Designing a minibinder against an Anaerofustis PAS domain-containing protein

A site that mixes oily, aromatic and charged side chains poses a problem of balance: a binder has to bury nonpolar surface while replacing the hydrogen bonds that polar groups lose when water is pushed aside. The target here, a PAS domain-containing protein from Anaerofustis, presented such a site to a 73-residue minibinder.

Target sequence, possibly one domain of the protein: MDLNVVFKGIVEDLDNPVCFVNMEHIITYLNKSAMKRYAHRGGEKLIGQSLFNCHNENSKKLTLEYIDKLINNDDLNEICIGHNDKHKETNYIVAVRDDNKKMIGYYERHEADK

Starting binder: GLIVYEFELLENGEVELAVYEGPIPEKNVKSKIISLEEAKKLIEEVLEEAKKKGNKVEIFVFENDELIISIEV

The two are predicted to dock like this:
């Protein structure tokens, strides 16, 4: 059994939207929930595009500041980025690191208010 | 800039509105509850103003978190 296939299968069906972005800020994976959440932004067509195609100038600046903090602080795994009243969620950027703690990408995590 | 209007149709007939500078929302998104009549009037006003002034606007209507209407000016 290839564990990469197993882990992708698990993430694919999570209710929580998962959008993975590499260190060049390219979206490389969206699970099913994320494709639905971002259907109005293109859904699966977002894969391979820059994350910042979907950001205004201020939002891009803030995102880069968060990512810089994660790069420079390998003890820090996530940063709260705000709350969405409509979705009733608190949102976080989460670092993904290799075995040497080098940041290889990041994703958004959504924590329900309920 | 781009202004985005998200309308969520609620089971009780009201509408939850979020407005933000797009394409994706700012870090904190506030919302408010308005009537269906207020939502319809607002959509008409926003579209008319955007066409007159050439403002970039996107309007999204959702039901149960599913997109049902998408309007871009």
């Amino acid at each position: 059994m290839d564990l990469n296939v197993v882990f992708k299968g698990i993430v694919e069906d999570l209710d929580n939207p998962v959008c993975f972005v590499n260190m060049e800020h390219i979206i490389t994976y969206l699970n099913k929930s994320a494709m639905k959440r971002y259907a109005h932004r293109g859904g699966e067509k977002l894969i391979g595009q820059s994350l910042f195609n979907c950001h205004n100038e201020n939002s891009k600046k803030l995102t880069l500041e968060y990512i810089d903090k994660l790069i420079n602080n390998d003890d820090l795994n996530e940063i709260c980025i705000g709350h969405n009243d409509k979705h009733k969620e608190t949102n976080y950027i989460v670092a993904v690191r290799d075995d040497n703690k080098k940041m290889i990408g990041y994703y958004e995590r959504h924590e329900a208010d309920k | 800039g781009l202004i985005v209007y998200e309308f969520e149709l609620l089971e009780n007939g009201e509408v939850e509105l979020a407005v933000y500078e797009g394409p994706i929302p700012e870090k904190n998104v506030k919302s408010k509850i308005i009537s269906l009549e207020e939502a319809k009037k607002l959509i008409e006003e926003v579209l008319e103003e955007a066409k007159k002034k050439g403002n970039k606007v996107e309007i999204f209507v959702f039901e149960n978190d599913e997109l049902i209407i998408s309007i871009e000016v």

All structures and effects on binding were computational calls from a structure prediction model, and none was measured. Each variant was made from and compared with the best design so far, called the template. Edits always refer to the binder.

P23E/E58K/F62Y was predicted to weaken binding and was dropped. It put an acid in place of a loop proline, reversed a charge on the fourth strand and added a hydroxyl to a ring on that strand. Neither the starting binder nor this variant could be placed reliably on the target, so contacts could not explain the loss.

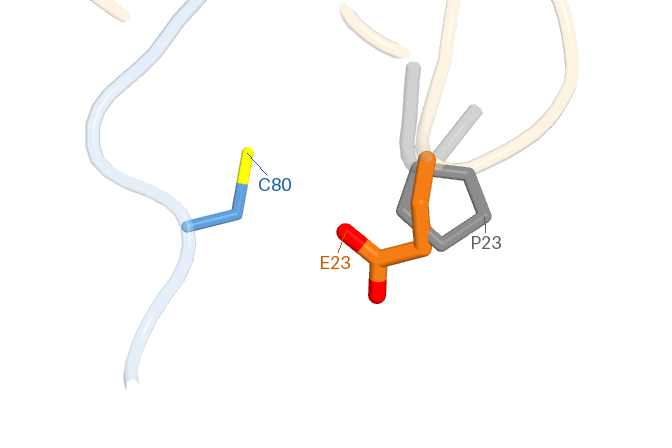
P23E is shown near target Cys80 with the old binder laid onto the new pose, the old side chain in gray, the new one in orange and the target residue in blue. Dashes in these pictures mark polar contacts in a single prediction; the description keeps to bonds found in a majority of the models.

With E6Q, predicted affinity was lower, and the starting binder remained the template. Glutamine kept roughly the shape of this first-strand glutamate while removing its charge. The binding mode was uncertain before and after, so the result could not be traced to a lost ion pair.

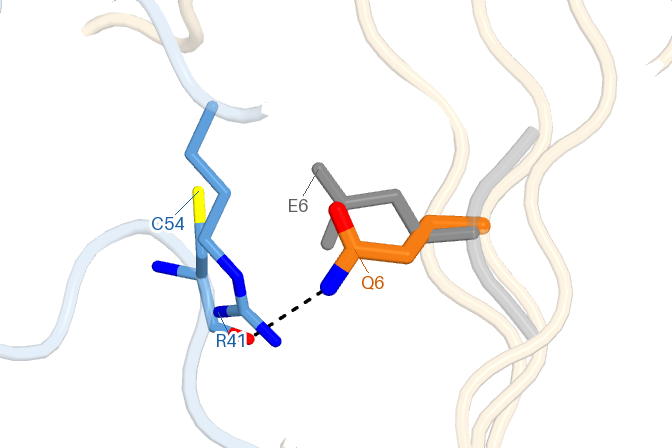
E6Q is shown with target Arg41 and Cys54, the old binder laid onto the new pose.

L2V/E6A was expected to be a weaker binder and was not kept. It shortened a loop leucine near the amino terminus and cut the side chain at position 6 to a methyl group. Again there was no dependable arrangement of the chains from which to infer a cause.

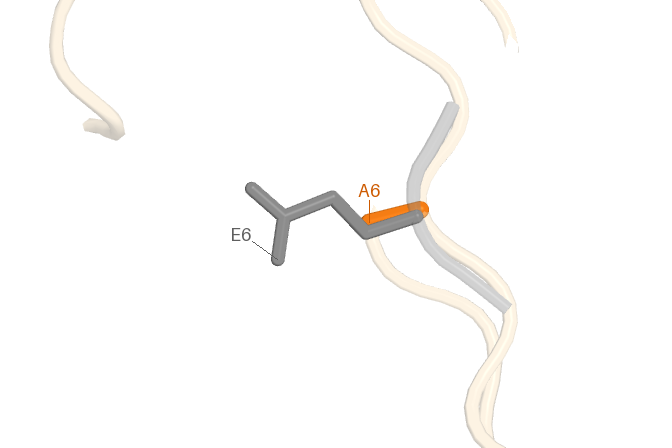
E6A is shown with the old binder laid onto the new pose and no target residue close enough to draw.

E16M/K27R/L67I was predicted to destabilize the complex and was discarded. Methionine removed a charge from the second strand, while the other edits preserved a positive charge in a loop and a branched hydrocarbon on the fifth strand. The binder's placement remained unresolved, as did the reason for the decline.

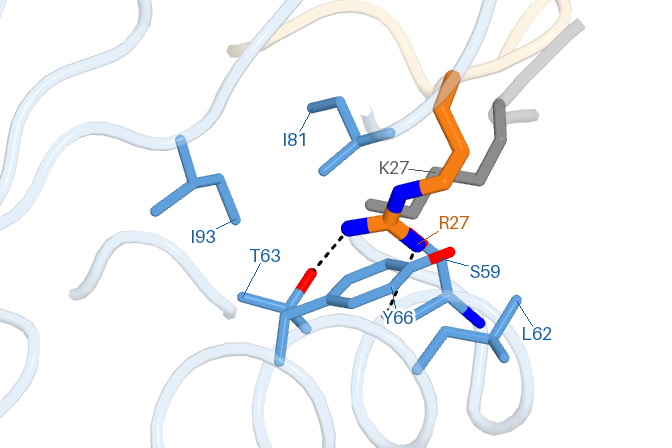
K27R is shown with target Ser59, Leu62, Thr63, Tyr66, Ile81 and Ile93.

E21D/G22D left predicted affinity about the same, so the template stood. This variant did settle into a definite position, where binder Asp21 hydrogen-bonded to target Asn56 and binder Asp22 grazed target His55 and Ser59. Such polar contacts may have done little more than replace hydrogen bonds to water.

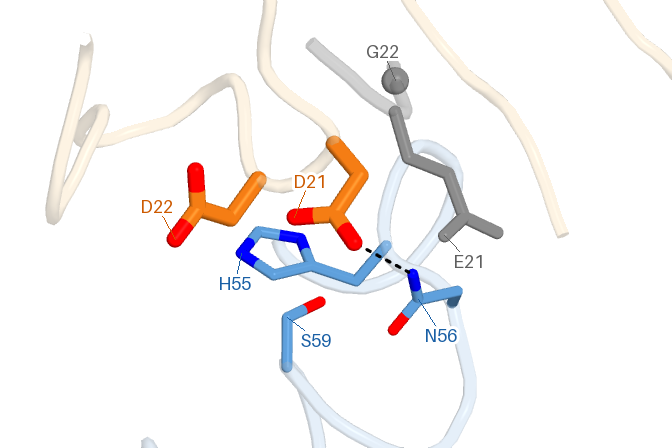
E21D and G22D are shown with target His55, Asn56 and Ser59.

G22S/P25F was predicted to strengthen binding and became the template. Where its parent had no reliable placement, binder Phe25 now lay against target Cys19, Val21, Leu51, Ile93, Tyr106, Tyr107 and Glu108, and its backbone hydrogen-bonded to that glutamate. Binder Ser22 rested on target His55 and hydrogen-bonded to target Ser59.

A phenyl ring suited this largely nonpolar pocket, and replacing proline also supplied a backbone NH able to donate a hydrogen bond. These features made P25F a plausible source of the gain, although the two edits were never tested apart.

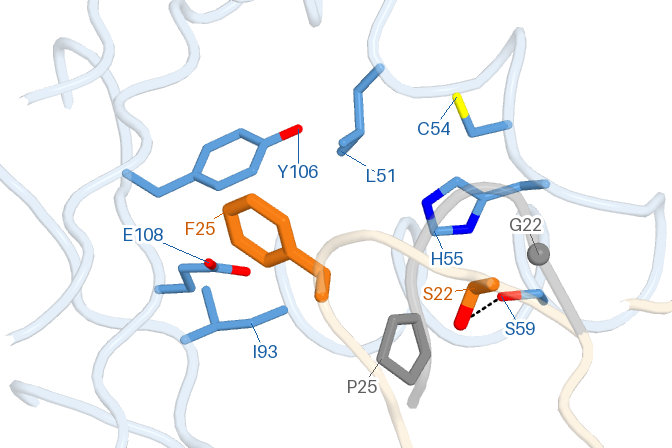
P25F and G22S are shown with target residues including Leu51, His55, Ser59, Ile93, Tyr106 and Glu108, the old binder laid onto the new pose.

K27G/L67F had higher predicted affinity, and both edits were carried forward. Binder Lys27 had hydrogen-bonded to target Ser59 and Thr63 and paired its backbone with target Gly82 and His83, whereas Gly27 only skimmed the target's Ile81 to Asn84 stretch and Asn91. On the fifth strand, binder Phe67 packed against target His40, which the leucine had hardly reached.

Elsewhere, binder Glu8 gained a salt bridge to target Lys86, and binder Ser22 lost its contacts. Better packing on the histidine ring, a more adaptable loop or relief from burying a charge could each have outweighed the lost hydrogen bonds.

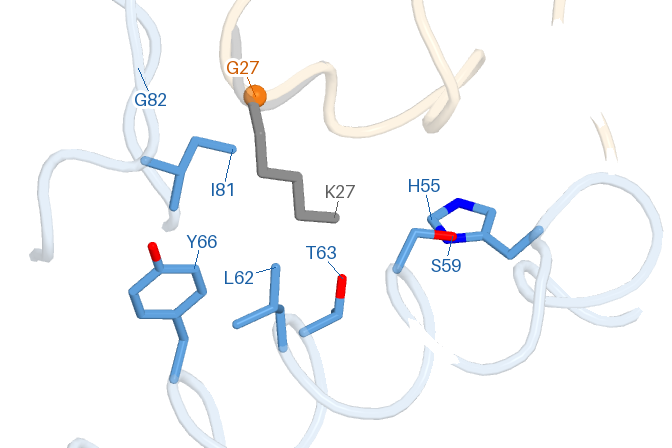
K27G is shown with target residues including Ser59, Thr63, Ile81 and Gly82.

F25H/S31L was expected to bind about as well as the template and was not adopted. Binder His25 kept most of the phenylalanine's packing and hydrogen-bonded to the backbone of target Cys19, but lost target Ile93 and the backbone bond to target Glu108. Binder Leu31 traded a backbone bond to target Asp85 for packing against Asp85 and Lys86, and the salt bridge from binder Glu8 disappeared. The pocket seemed to accept a more polar ring, though the second edit could have masked a cost.

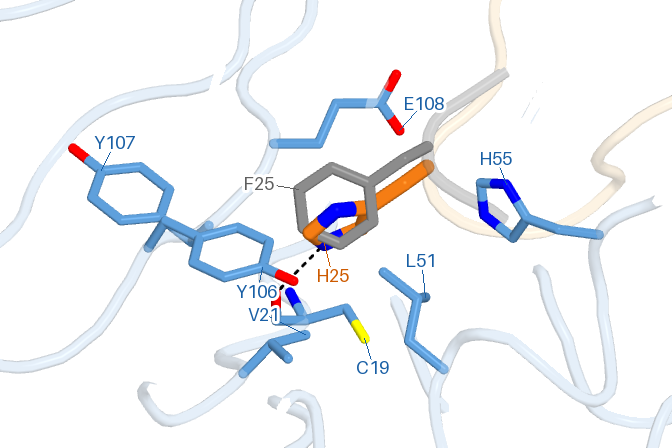
F25H is shown with target residues including Cys19, Val21, Leu51, Tyr106 and Glu108.

E21T/F60H made little difference to predicted affinity, and the template was retained. Binder Glu21 had hydrogen-bonded to target Asn56, and Thr21 used its backbone to bond to Asn56 and Ser59. Binder His60 kept the phenylalanine's contact with target His40 but not with Arg41. The salt bridge to that arginine passed from binder Glu58 to Glu6, and binder Leu2 lost contacts, so gains and losses may have cancelled.

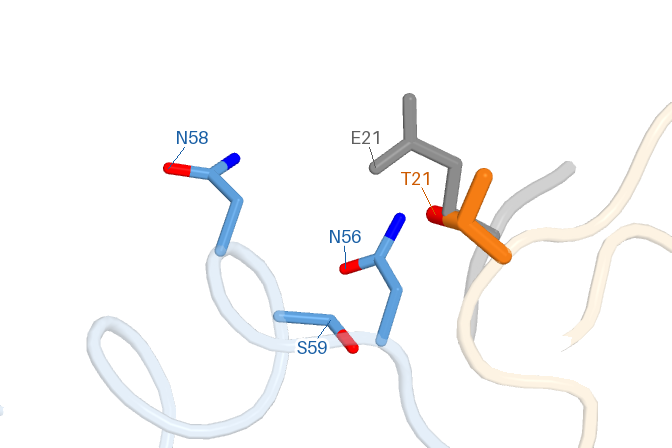
E21T is shown with target Asn56, Asn58 and Ser59.

I24L/N28L was predicted to weaken binding and was set aside. Binder Ile24 had nestled against target Tyr38, Leu46 and Leu51, with a backbone bond to His55, while binder Asn28 had hydrogen-bonded to the backbone of target His83. After the edits, the binder could no longer be positioned with confidence. Leucine has the same volume as isoleucine but branches farther from the backbone, so a poorer fit was one possibility, and loss of the asparagine's bond was another.

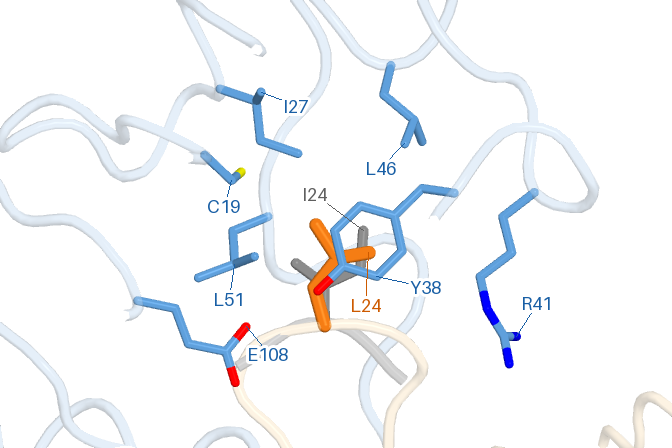
I24L is shown with target residues including Tyr38, Arg41, Leu46 and Leu51.

P23E on its own was predicted to stabilize the complex and entered the template. Binder Pro23 had simply leaned on target Arg41 and Cys54. Glu23 formed a salt bridge with that arginine, packed against and hydrogen-bonded to target His40, and paired its backbone with that of Cys54. Binder Leu2 and Glu21 also gained contacts around target Asn56.

The likely benefit was a carboxylate facing complementary groups on the target, together with a backbone freed from the proline ring. The same edit had been part of the unfavorable P23E/E58K/F62Y variant, which suggested that its value depended on its companions or on a loop already seated in the site.

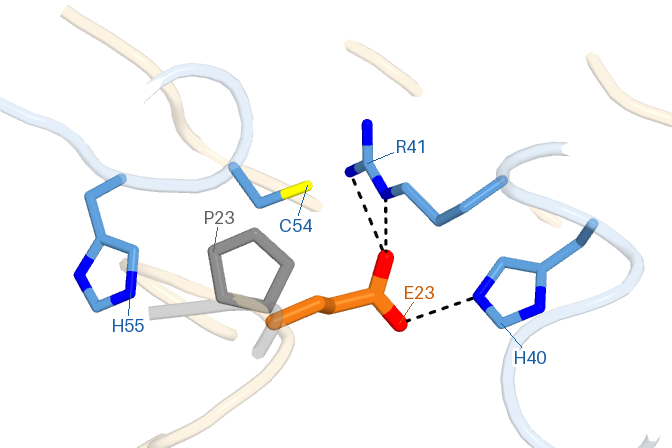
P23E is shown with target His40, Arg41, Cys54 and His55.

With I24Q, predicted affinity was lower, and isoleucine was kept. Binder Ile24 had contacted target Cys19, Tyr38, Leu51 and Cys54, whereas Gln24 reached only target Ile27 and Leu51 and lost the backbone bond to His55. Binder Leu2 also came away from the target's Cys54 to Asn56 segment. This single edit pointed to a need for nonpolar packing here, probably because an amide gave up its water without finding a hydrogen-bond partner.

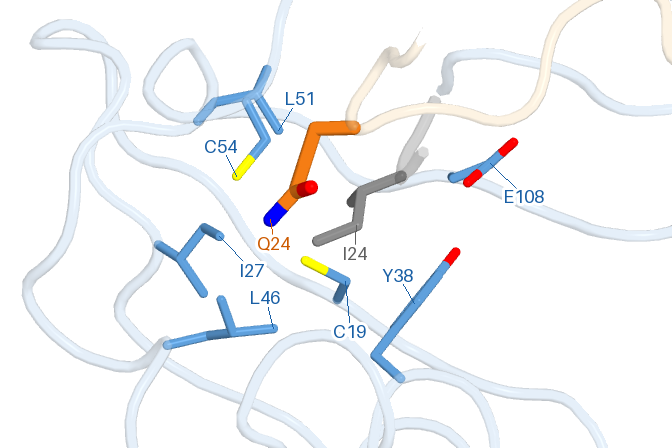
I24Q is shown with target residues including Cys19, Ile27, Tyr38, Leu51 and Cys54.

E21Y/S22E/S31Y was expected to be a far weaker binder and was rejected. In the template, binder Glu21 hydrogen-bonded to target Asn56, Asn58 and Ser59, binder Ser22 lay against target His55, and the backbone of binder Ser31 bonded to target Asp85. The variant had no trustworthy binding mode. Every edit enlarged a side chain at a close contact, so crowding was a reasonable guess, but no single edit could be blamed.

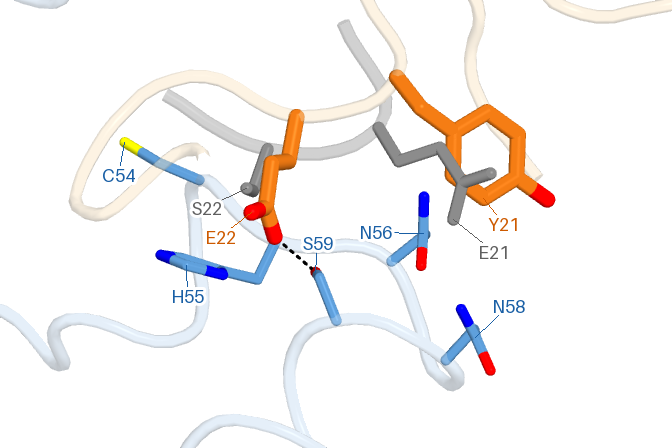
E21Y and S22E are shown with target Cys54, His55, Asn56, Asn58 and Ser59.

L2F/E16P was predicted to destabilize the complex, leaving the template unchanged. Binder Phe2 still touched target Cys54 and His55 but lost the leucine's packing and backbone bond with Asn56. Binder Pro16 met target Lys86 as the glutamate had, although proline generally fits poorly within a strand. Binder Glu23 also lost its hold on target His40 and Arg41, so part of the cost may have arisen away from the edited positions.

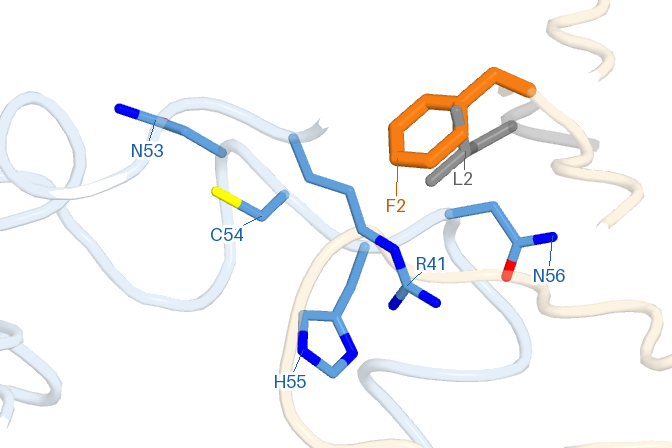
L2F is shown with target Arg41, Asn53, Cys54, His55 and Asn56.

N28Y was predicted to leave binding essentially unchanged and was not taken forward. The hydrogen bond from binder Asn28 to the backbone of target His83 gave way to tyrosine packing against target Gly82 and His83, apparently an even trade. That the bond was replaceable also shifted suspicion toward I24L in the earlier I24L/N28L variant, without settling the matter.

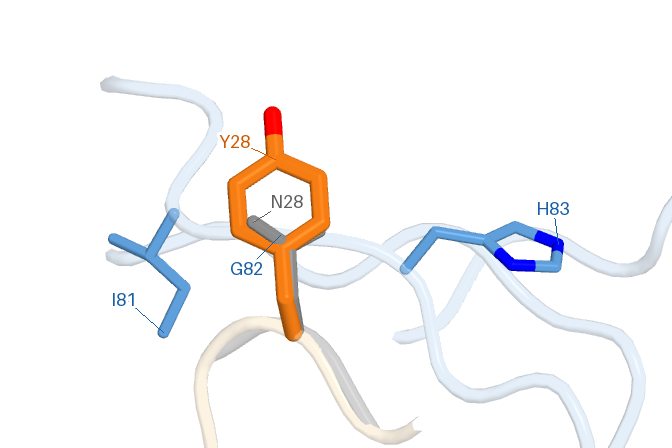
N28Y is shown with target Ile81, Gly82 and His83.

N12T/E26S/A39M was expected to be a stronger binder, and all three edits joined the template. Binder Glu26 had made a salt bridge to target Arg37 and a hydrogen bond to target Asn84, but it also sat close to the like charges of target Glu89 and Glu108. The small, neutral Ser26 hydrogen-bonded to target Asn91 instead, and binder Ser22 gained a bond to target His55.

Binder positions 12 and 39 made no lasting contact with the target before or after. Relief of charge repulsion was therefore the most direct reading, though an effect of those two edits on the binder's fold could not be excluded.

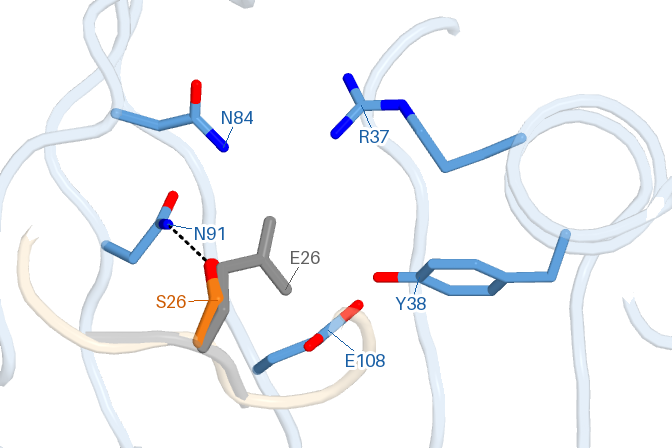
E26S is shown with target Arg37, Tyr38, Asn84, Asn91 and Glu108.

E14K/N55S had lower predicted affinity and was dropped. Neither position, one on the second strand and one in a loop, touched the target consistently in either design. Binder Ser22, Ser26 and Ser31 lost hydrogen bonds, while binder Glu6 and Tyr20 gained bonds to target His87. This hinted at a shifted interface, but the contacts did not show why it moved.

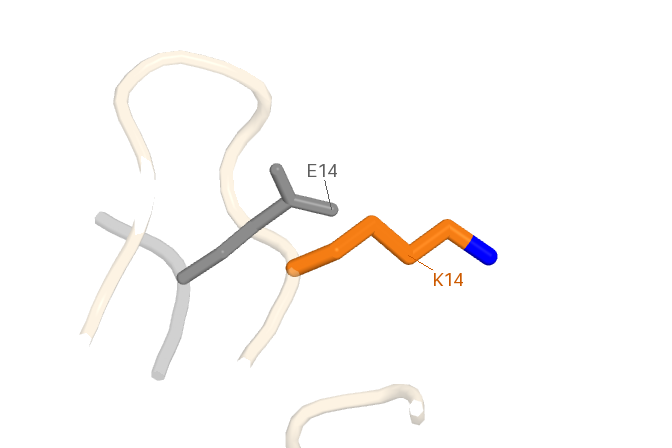
E14K is shown with no target residue close enough to draw.

The best design overall was thus the template carrying N12T/G22S/P23E/P25F/E26S/K27G/A39M/L67F. It had a confidently modelled interface and was expected to be a far stronger binder than the starting design.

Final binder: GLIVYEFELLETGEVELAVYESEIFSGNVKSKIISLEEMKKLIEEVLEEAKKKGNKVEIFVFENDEFIISIEV

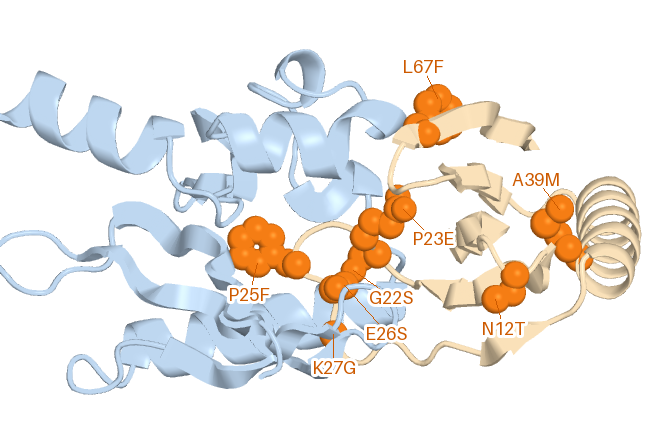
The whole final complex is shown with the target in pale blue, the binder in pale orange and the side chains that differ from the start as orange spheres.

The predictions favored an interface centered on the binder loop from Glu21 to Ser26. Its nonpolar core was Ile24, against target Tyr38, Leu46 and Leu51, and a ring at position 25, among target Val21, Ile93, Tyr106 and Tyr107. Phenylalanine filled that role, with histidine a possible substitute. Around this core, the favored pattern was an acid at binder position 23 facing target His40 and Arg41, a hydrogen-bonding residue at 21 beside target Asn56, and small neutral residues at 22, 26 and 27, although these last three were only tested alongside other edits.

Further modelled support came from binder Phe60, Phe62 and Phe67 around target His40, from binder Glu6 and Glu8 paired with target Lys86, and from binder Glu58 paired with target Arg41. Binder Leu2 covered target Cys54 and His55, and the backbone of binder Val29 bonded to target His83 and Asp85, while binder position 28 accepted either asparagine or tyrosine.

The predictions argued most directly against a polar replacement for binder Ile24. With less certainty, they disfavored an acid at binder position 26 near the target's glutamates, enlarging positions 21, 22 and 31 together, and combining a ring at position 2 with proline in the second strand.